A binder for this site faced a mixed chemical problem. The target, a tetracyclin repressor-like C-terminal domain-containing protein from Cytophagia, presented helices and loops in which hydrophobic side chains lay among charged and polar ones. Covering the hydrophobic groups could favor binding, but any polar group covered with them would have to give up its water.

Target sequence: MEKEAKSPKAKTGAKKPQSADIRAKYKDHVLENGAAPSSFFLFAKSLKLKEEDLYEFYNSFESIEKGIWHDFVNSTIQAIESEKVYEEYSVREKLLAFYYTLIEELKRNRSYILWQMQAVKHPTTTPYFLKAFKSEFLSWANNLVIEGKDTDEIANRPFISDRYGEAMWVQTLFILNFWHKDESKGFEKTDAAIEKAVNLAFDLMGRGAVDSLLDLAKFIYQSKKEA

Starting design, a minibinder of 92 residues: DDDDDDDEKKAKEAVKEFFEAVKAILERIVEDSGSEEAEEILEEIEELMEKMIEIVGDGDDDNEDEFDGLMRKLMFKLLELVVIADLDSEDE

This is the structural model for those sequences.
């Protein structure tokens, strides 16, 4: 006796654009006009939406911009984690993969990014459009730090280790700032900068050279107290 | 010395020892590069380190915010130094 009322309930056929369509239209508008749209009402109209329907996705042009940048980091993380070999990487290799993959993603949107970055005056502070990007990055990066401590690739240091996440964020800001100004062929200088930046991070966070220098510094400090 | 003022002193000592180790690494990089620009950045780094050591662990909320700001500047300068030293050494 099989009488389940499995009727399809397609009661609403209202056509809605996806959030990706809204982000794409916004990017196009910026590239065509050199500025954000003049009003949220007119932008919704250009999408053939009522303004109230647009507010179901975004409540400001700033929130659209935050969504565009969040998509960059989310796409990057998804791309590297989808590769089977990724799980075999060291934490250093995972961080390199993240930055190289991020830059490949950003290259496809360079004109928009150059426009967005024009307003950045203080490269050491997080601009508003990176707020969601930063949150996603830190979630991923903090897991990377936990993994590195478990594999002994990252040392625990009093008063220093608490700042590893924020330091990695500043490194990310540095790479973005370096890349958007990079005029080299194929962005070769950015590739080199990524390598040097990640090497520095692990020279400072890792066990080895810093620990040997710390032991030497303690020895020198104790010897100077005898003077 | 077995009292609570030891926590501030330990914080300053830990940060100072770490900064001396970092400074030794950077001095080698700058020397090997021959880069005058990297040398100027190293001097800025040393000034930031001194300011950070002076205020770390002193219990003042305003100095905690200042320390975090200095840390971001320091990290940015470290990155600039290693990248510029590398680029300058390869151009010549």
């Amino acid at each position: 006796m099989e009488k389940e009322a499995k009727s399809p309930k397609a009661k609403t056929g209202a056509k809605k654009p996806q959030s990706a369509d809204i982000r794409a239209k916004y990017k196009d508008h910026v590239l065509e006009n050199g500025a954000a749209p003049s009003s949220f009402f007119l932008f919704a109209k250009s999408l053939k939406l009522k303004e109230e329907d647009l507010y179901e996705f975004y409540n400001s042009f700033e929130s659209i911009e935050k969504g565009i940048w969040h998509d960059f980091v989310n796409s990057t993380i998804q791309a590297i984690e989808s590769e089977k070999v990724y799980e075999e990487y060291s934490v250093r290799e995972k961080l390199l993969a993240f930055y190289y993959t991020l830059i490949e993603e950003l290259k496809r949107n360079r004109s928009y990014i150059l426009w967005q970055m024009q307003a950045v005056k203080h490269p050491t502070t997080t601009p508003y459009f990176l707020k969601a990007f930063k949150s996603e990055f830190l979630s991923w990066a903090n897991n990377l730090v936990i993994e590195g401590k478990d594999t002994d690739e990252i040392a625990n240091r009093p008063f220093i280790s608490d700042r590893y996440g924020e330091a990695m964020w500043v490194q990310t800001l540095f790479i973005l700032n370096f890349w958007h100004k990079d005029e080299s062929k194929g962005f070769e200088k950015t590739d080199a900068a990524i390598e040097k930046a990640v090497n520095l991070a692990f020279d400072l966070m890792g066990r080895g050279a810093v620990d040997s220098l710390l032991d030497l510094a303690k020895f020198i400090y104790q010897s100077k107290k005898e003077a | 010395d077995d009292d609570d003022d030891d926590d501030e002193k330990k914080a300053k000592e830990a940060v100072k020892e770490f900064f001396e180790a970092v400074k030794a690494i950077l001095e080698r990089i700058v020397e090997d590069s021959g880069s005058e620009e990297a040398e100027e950045i190293l001097e800025e780094i040393e000034e930031l380190m001194e300011k950070m050591i002076e205020i770390v662990g002193d219990g003042d909320d305003d100095n905690e915010d200042e320390f975090d700001g200095l840390m971001r500047k320091l990290m940015f300068k470290l990155l600039e130094l290693v990248v510029i030293a590398d680029l300058d050494s390869e151009d010549e």

All structures and effects on binding described here came from computational prediction, and none was measured at the bench. The binder met the target with its first and third helices. Each variant carried a single change in the binder and was compared with the running best, initially the starting design.

## Variant 1: p.Phe18Asn

The change p.Phe18Asn gave a predicted loss of affinity. In the binder's first helix, Phe18 had rested against target Arg157, Ile160 and Val210, whereas asparagine only grazed these and Leu214. Binder Met71 also lost contact with target Glu166. A small amide was probably a poor substitute for a broad ring in these largely nonpolar surroundings.

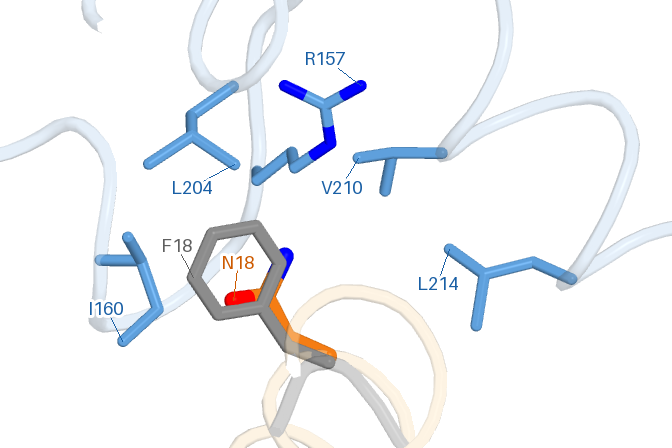
The change p.Phe18Asn, with the old side chain in gray, the new one in orange and target residues, including Arg157, Ile160 and Val210, in blue. Each close-up shows one of several predicted models, with close polar atoms joined by dashes; the text follows the consensus of the predictions, so the two can differ.

## Variant 2: p.Phe18Tyr

With p.Phe18Tyr, predicted affinity was essentially unchanged. Tyrosine kept the ring's contacts and added a hydrogen bond to the backbone of target Leu204, while binder Ala24 reached target Leu213. The new bond may only have repaid the cost of removing water from the hydroxyl. Phenylalanine was retained.

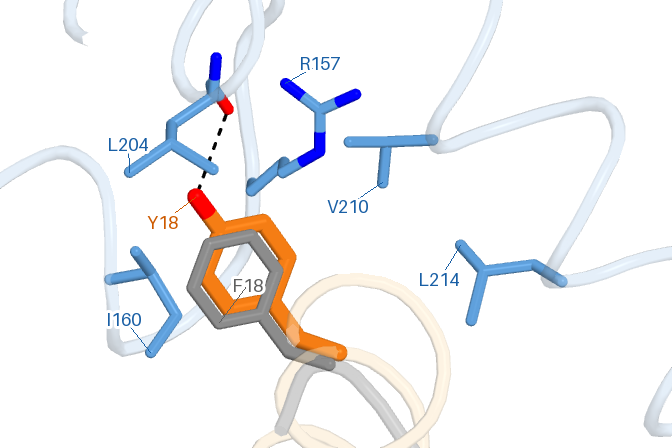
The change p.Phe18Tyr beside target Arg157, Ile160, Leu204 and Val210.

## Variant 3: p.Asp86Glu

The variant p.Asp86Glu was level with the running best by the score. Asp86, in the third helix, had formed a salt bridge with target Lys196. Glutamate preserved it, and binder Val82 gained contact with the same lysine. Either acid apparently reached the flexible lysine well enough, and aspartate stayed.

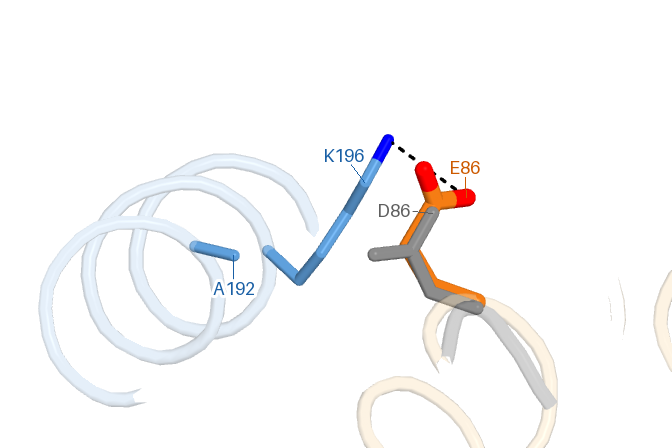
The change p.Asp86Glu with target Ala192 and Lys196.

## Variant 4: p.Val83Trp

Predicted affinity fell with p.Val83Trp. Valine, in the third helix, had nestled against target Phe174, Phe178 and Ala193. Tryptophan kept Phe178 and Ala193 but exchanged Phe174 for Ala192. The large indole may have been unable to sit where the compact valine did, so extra hydrophobic bulk brought no benefit.

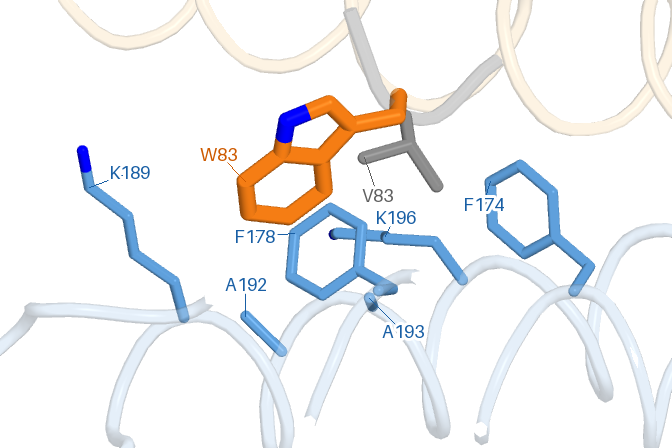
The change p.Val83Trp among target Phe174, Phe178, Ala192 and Ala193.

## Variant 5: p.Glu80Leu

A large predicted loss followed p.Glu80Leu. Glu80, also in the third helix, had lain against target Phe174, and leucine might have seemed a natural partner for that ring. Yet the variant could not be placed reliably on the target, leaving no trustworthy contacts to explain the result.

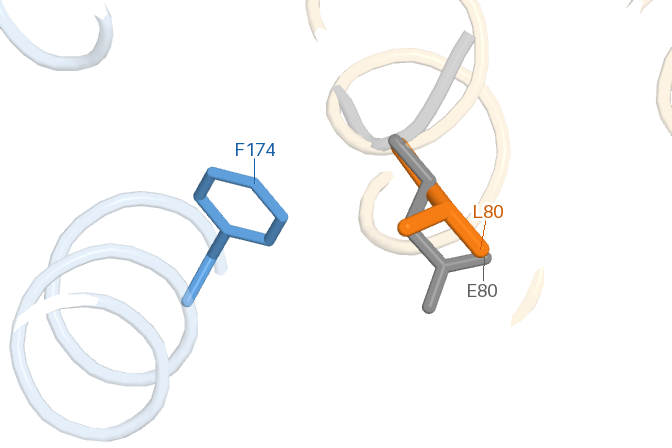
The change p.Glu80Leu near target Phe174.

## Variant 6: p.Asp86Leu

The variant p.Asp86Leu was inferior by the score. Leucine still touched target Lys196 but could not form a salt bridge, and binder Met71 lost its contact with target Glu166. Since glutamate had been tolerated here, the negative charge probably mattered more than the exact shape of the side chain.

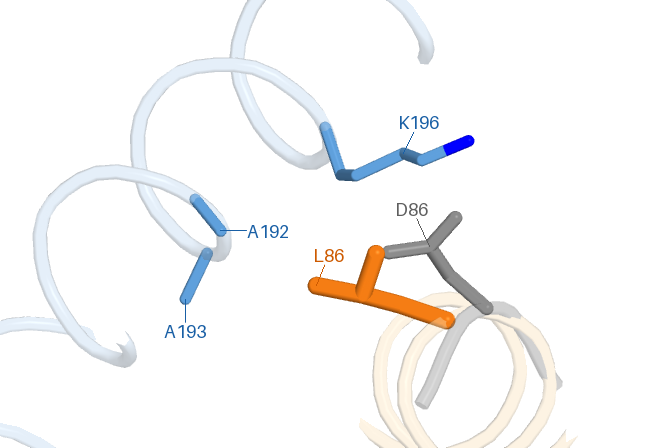
The change p.Asp86Leu with target Ala192, Ala193 and Lys196.

## Variant 7: p.Ile25Val

Shortening a first-helix side chain with p.Ile25Val lowered predicted affinity. Isoleucine had reached target Leu213, but valine, one carbon smaller, made no persistent contact with the target. Binder Ala11 also parted from target Phe159. The loss might have reflected shorter reach or a shift in how the helix sat. The starting design remained the running best.

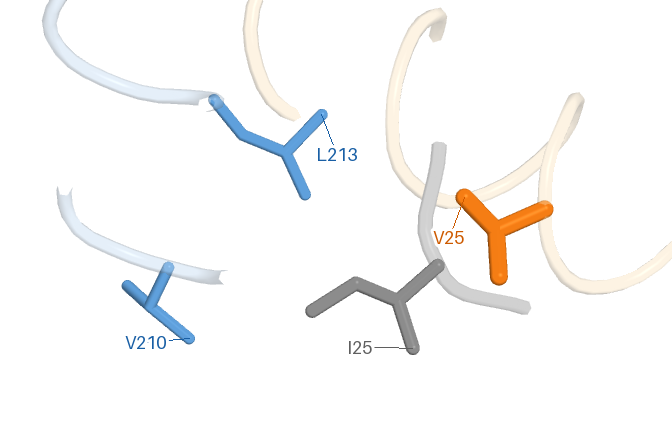
The change p.Ile25Val near target Val210 and Leu213.

## Variant 8: p.Met71Phe

The change p.Met71Phe produced a predicted gain. Methionine, in the third helix, had touched target Glu166. Phenylalanine instead lay against target Arg163 and Ala167, while binder Arg72 took up contact with Glu166. A flat, rigid ring can cover both an arginine side chain and the small nonpolar surface of alanine, which plausibly explained the advantage. This variant became the running best.

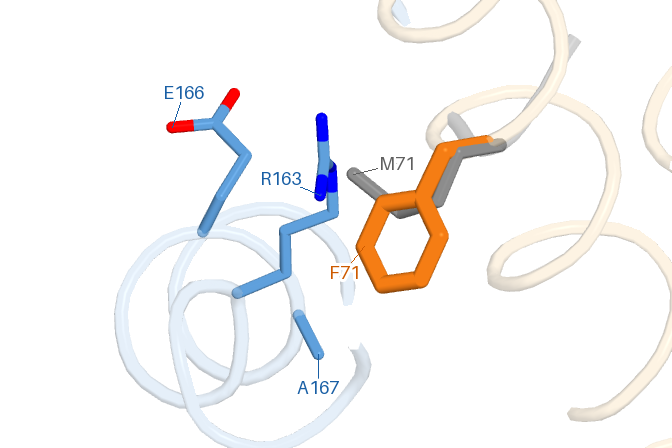
The change p.Met71Phe with target Arg163, Glu166 and Ala167.

## Variant 9: p.Ala21Gly

On the Phe71 background, p.Ala21Gly made no clear difference to predicted affinity. The alanine, in the first helix, had contacted target Val210, Leu213 and Leu214, while glycine merely brushed Val210 and Leu213. Binder Phe18 lost target Val210 and binder Ile25 lost Leu213, though binder Phe67 gained target Phe159. The contacts did not readily explain why this cost so little. Alanine was kept.

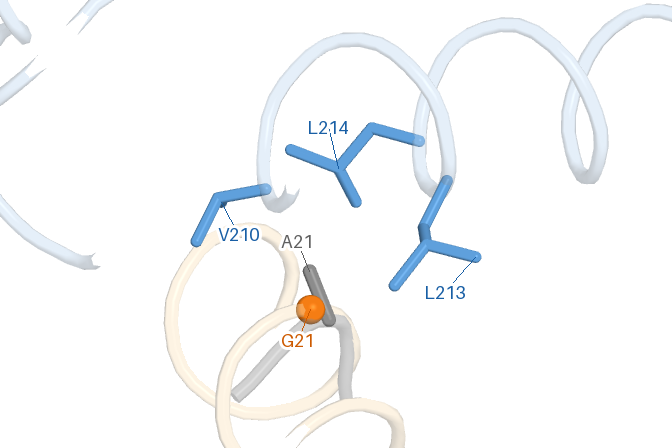
The change p.Ala21Gly beside target Val210, Leu213 and Leu214.

## Variant 10: p.Ala11Ile

Predicted affinity held steady with p.Ala11Ile. Both side chains, early in the first helix, touched the target loop residue Phe159, so the larger one found no new partner. Elsewhere, binder Phe71 gained target Glu166 and binder Ile25 lost target Leu213. The change was not adopted.

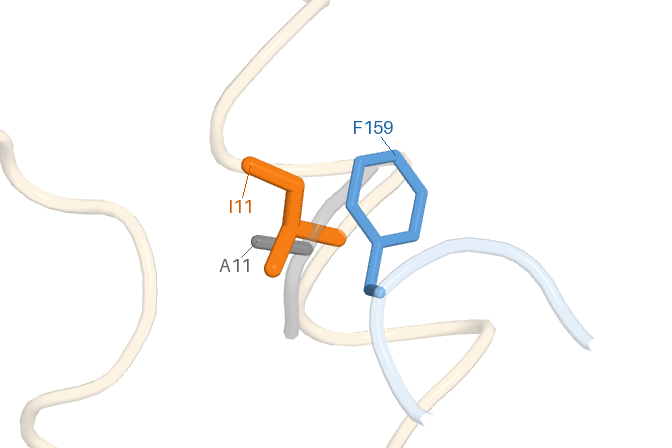
The change p.Ala11Ile next to target Phe159.

## Variant 11: p.Leu79Asn

Predicted affinity rose with p.Leu79Asn. In the running best, this third-helix leucine had contacted target Gln171, Phe174 and Ala197. Asparagine gave up Ala197, stayed against Gln171 and Phe174, and formed a hydrogen bond with Gln171. Binder Ala21 also lost target Leu214.

Leucine could cover the glutamine but could not hydrogen-bond with it. Supplying a polar partner probably outweighed the lost nonpolar contact, unlike at position 18, where asparagine had found no such bond. The design with Phe71 and Asn79 became the running best.

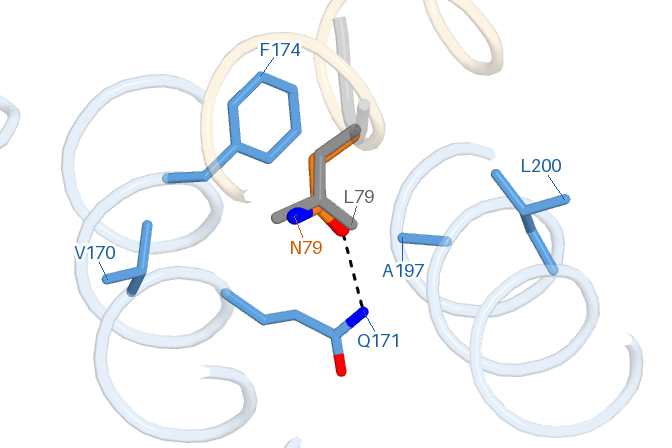
The change p.Leu79Asn among target Gln171, Phe174 and Ala197.

## Variant 12: p.Ala14Glu

The change p.Ala14Glu brought neither a predicted gain nor a loss. In the running best, this first-helix alanine had only skimmed target Pro158. Glutamate lay along the loop from Arg157 to Ile160 and hydrogen-bonded to the backbone of Phe159 and Ile160. Binder Val56 and Phe67 also reached Phe159. The cost of stripping water from a carboxylate may have cancelled these additions, and alanine stayed.

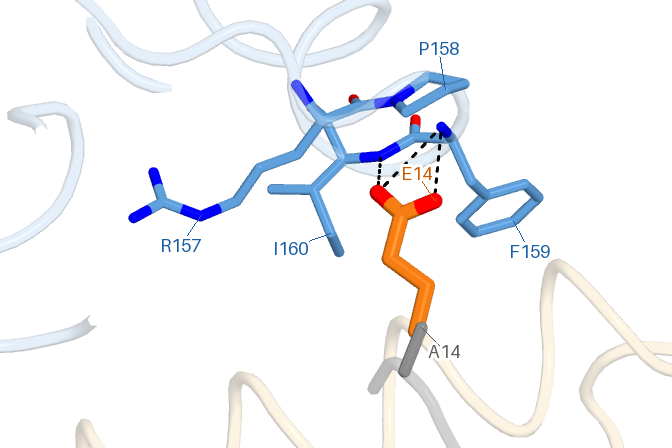
The change p.Ala14Glu along target Arg157, Pro158, Phe159 and Ile160.

## Variant 13: p.Phe76Tyr

By the score, p.Phe76Tyr was comparable to the running best. Either ring, projecting from the third helix, contacted target Pro123 and Thr124 in a loop and Val170 and Phe174 in a helix. The hydroxyl was accommodated but made no hydrogen bond to the target, and phenylalanine was retained.

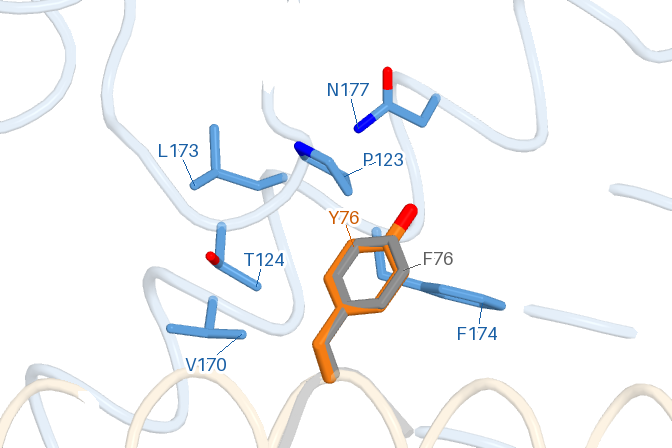
The change p.Phe76Tyr with target Pro123, Thr124, Val170 and Phe174.

## Variant 14: p.Asp86Glu

Repeated on the new background, p.Asp86Glu left predicted affinity about where it was. This time glutamate touched target Lys196 without a salt bridge, and binder Glu90 supplied one instead. Binder Leu87 moved from target Phe178 and Lys189 to Ala193. The lysine thus kept an acidic partner, which may explain the tolerance. Aspartate again stayed.

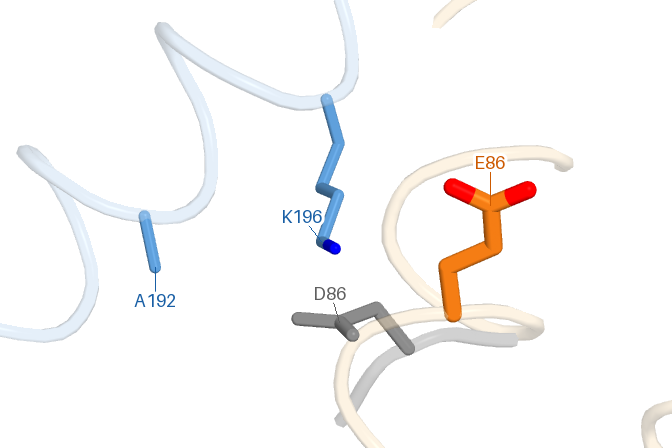
The change p.Asp86Glu near target Ala192 and Lys196.

## Variant 15: p.Ala11Ile

With Asn79 present, p.Ala11Ile had no appreciable predicted effect. Isoleucine, like alanine, touched only target Phe159, while contact with target Glu166 passed from binder Arg72 to Phe71. Extra bulk again seemed to offer little here and was not carried forward.

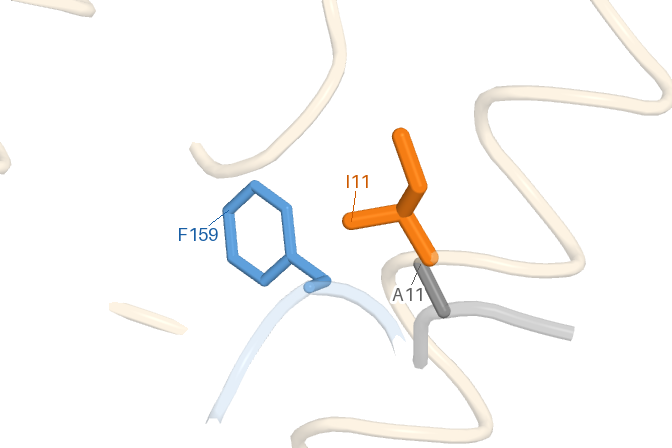
The change p.Ala11Ile beside target Phe159.

## Variant 16: p.Phe18Tyr

Revisiting p.Phe18Tyr gave a tie by the score. The ring again met target Arg157, Ile160 and Val210, and the hydrogen bond to the Leu204 backbone returned. Binder Ala21 gained target Leu214, and binder Val56 gained target Phe159. Taken together, the variants at position 18 suggested that the ring mattered more than the hydroxyl. Phenylalanine remained.

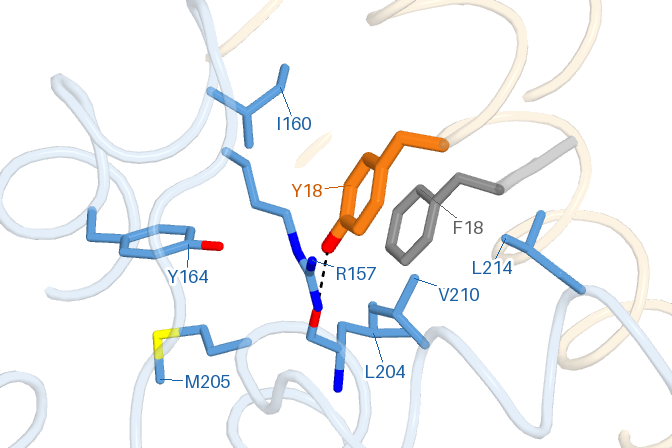
The change p.Phe18Tyr among target Arg157, Ile160, Leu204 and Val210.

## Variant 17: p.Val22Ala

Predicted affinity scarcely moved with p.Val22Ala. Valine, in the first helix, had rested on target Leu204, which alanine hardly reached. Binder Phe18 picked up contact with Leu204, and binder Val56 and Phe67 met target Phe159, perhaps compensating. Valine was kept.

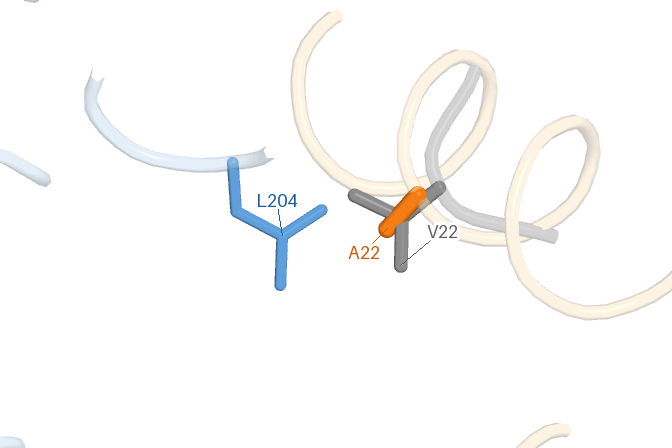
The change p.Val22Ala near target Leu204.

## The resulting design

The best design overall was variant 11, carrying p.Met71Phe/p.Leu79Asn. It showed a large predicted gain over the start, and its interface was modelled with confidence.

Final sequence: DDDDDDDEKKAKEAVKEFFEAVKAILERIVEDSGSEEAEEILEEIEELMEKMIEIVGDGDDDNEDEFDGLFRKLMFKLNELVVIADLDSEDE

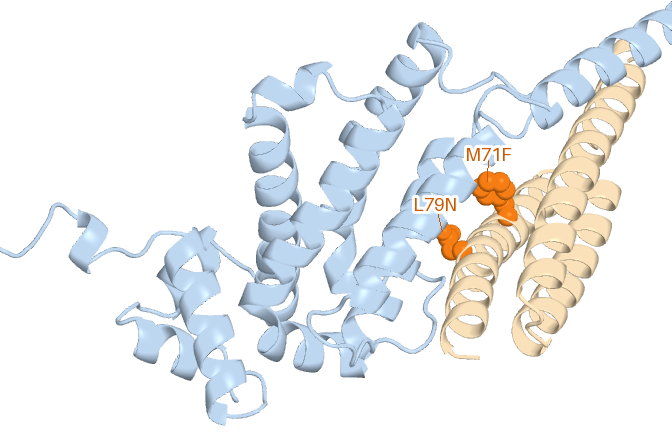
The whole final complex, with the target in pale blue, the binder in pale orange and the side chains that differ from the start as orange spheres.

## What the predictions favored

The binder's third helix carried most of the interface. The predictions favored phenylalanine at binder position 71, against target Arg163 and Ala167, and asparagine at 79, bonded to target Gln171. They accepted phenylalanine or tyrosine at 76, and preferred compact valine at 83 beside target Phe174 and Phe178, glutamate at 80, and an acid at 86 near target Lys196. Binder Met75, against target Ala167 and Val170, and the salt bridge from binder Asp68 to target Arg163 persisted but were never tested by substitution.

In the first helix, the predictions favored an aromatic ring at 18, facing target Arg157, Ile160 and Val210. They also preferred isoleucine to valine at 25, although its contact with target Leu213 was absent from the final model and could not alone explain that preference. Positions 11, 14, 21 and 22 tolerated the changes tried.

The changes to avoid, by these predictions, were a small polar residue at 18, a shorter side chain at 25, tryptophan at 83, and leucine in place of the acid at 86 or, above all, at 80. Added contacts alone often left predicted affinity unchanged, and the predicted gains came where the side chain appeared to suit the shape and polarity of its particular neighbors.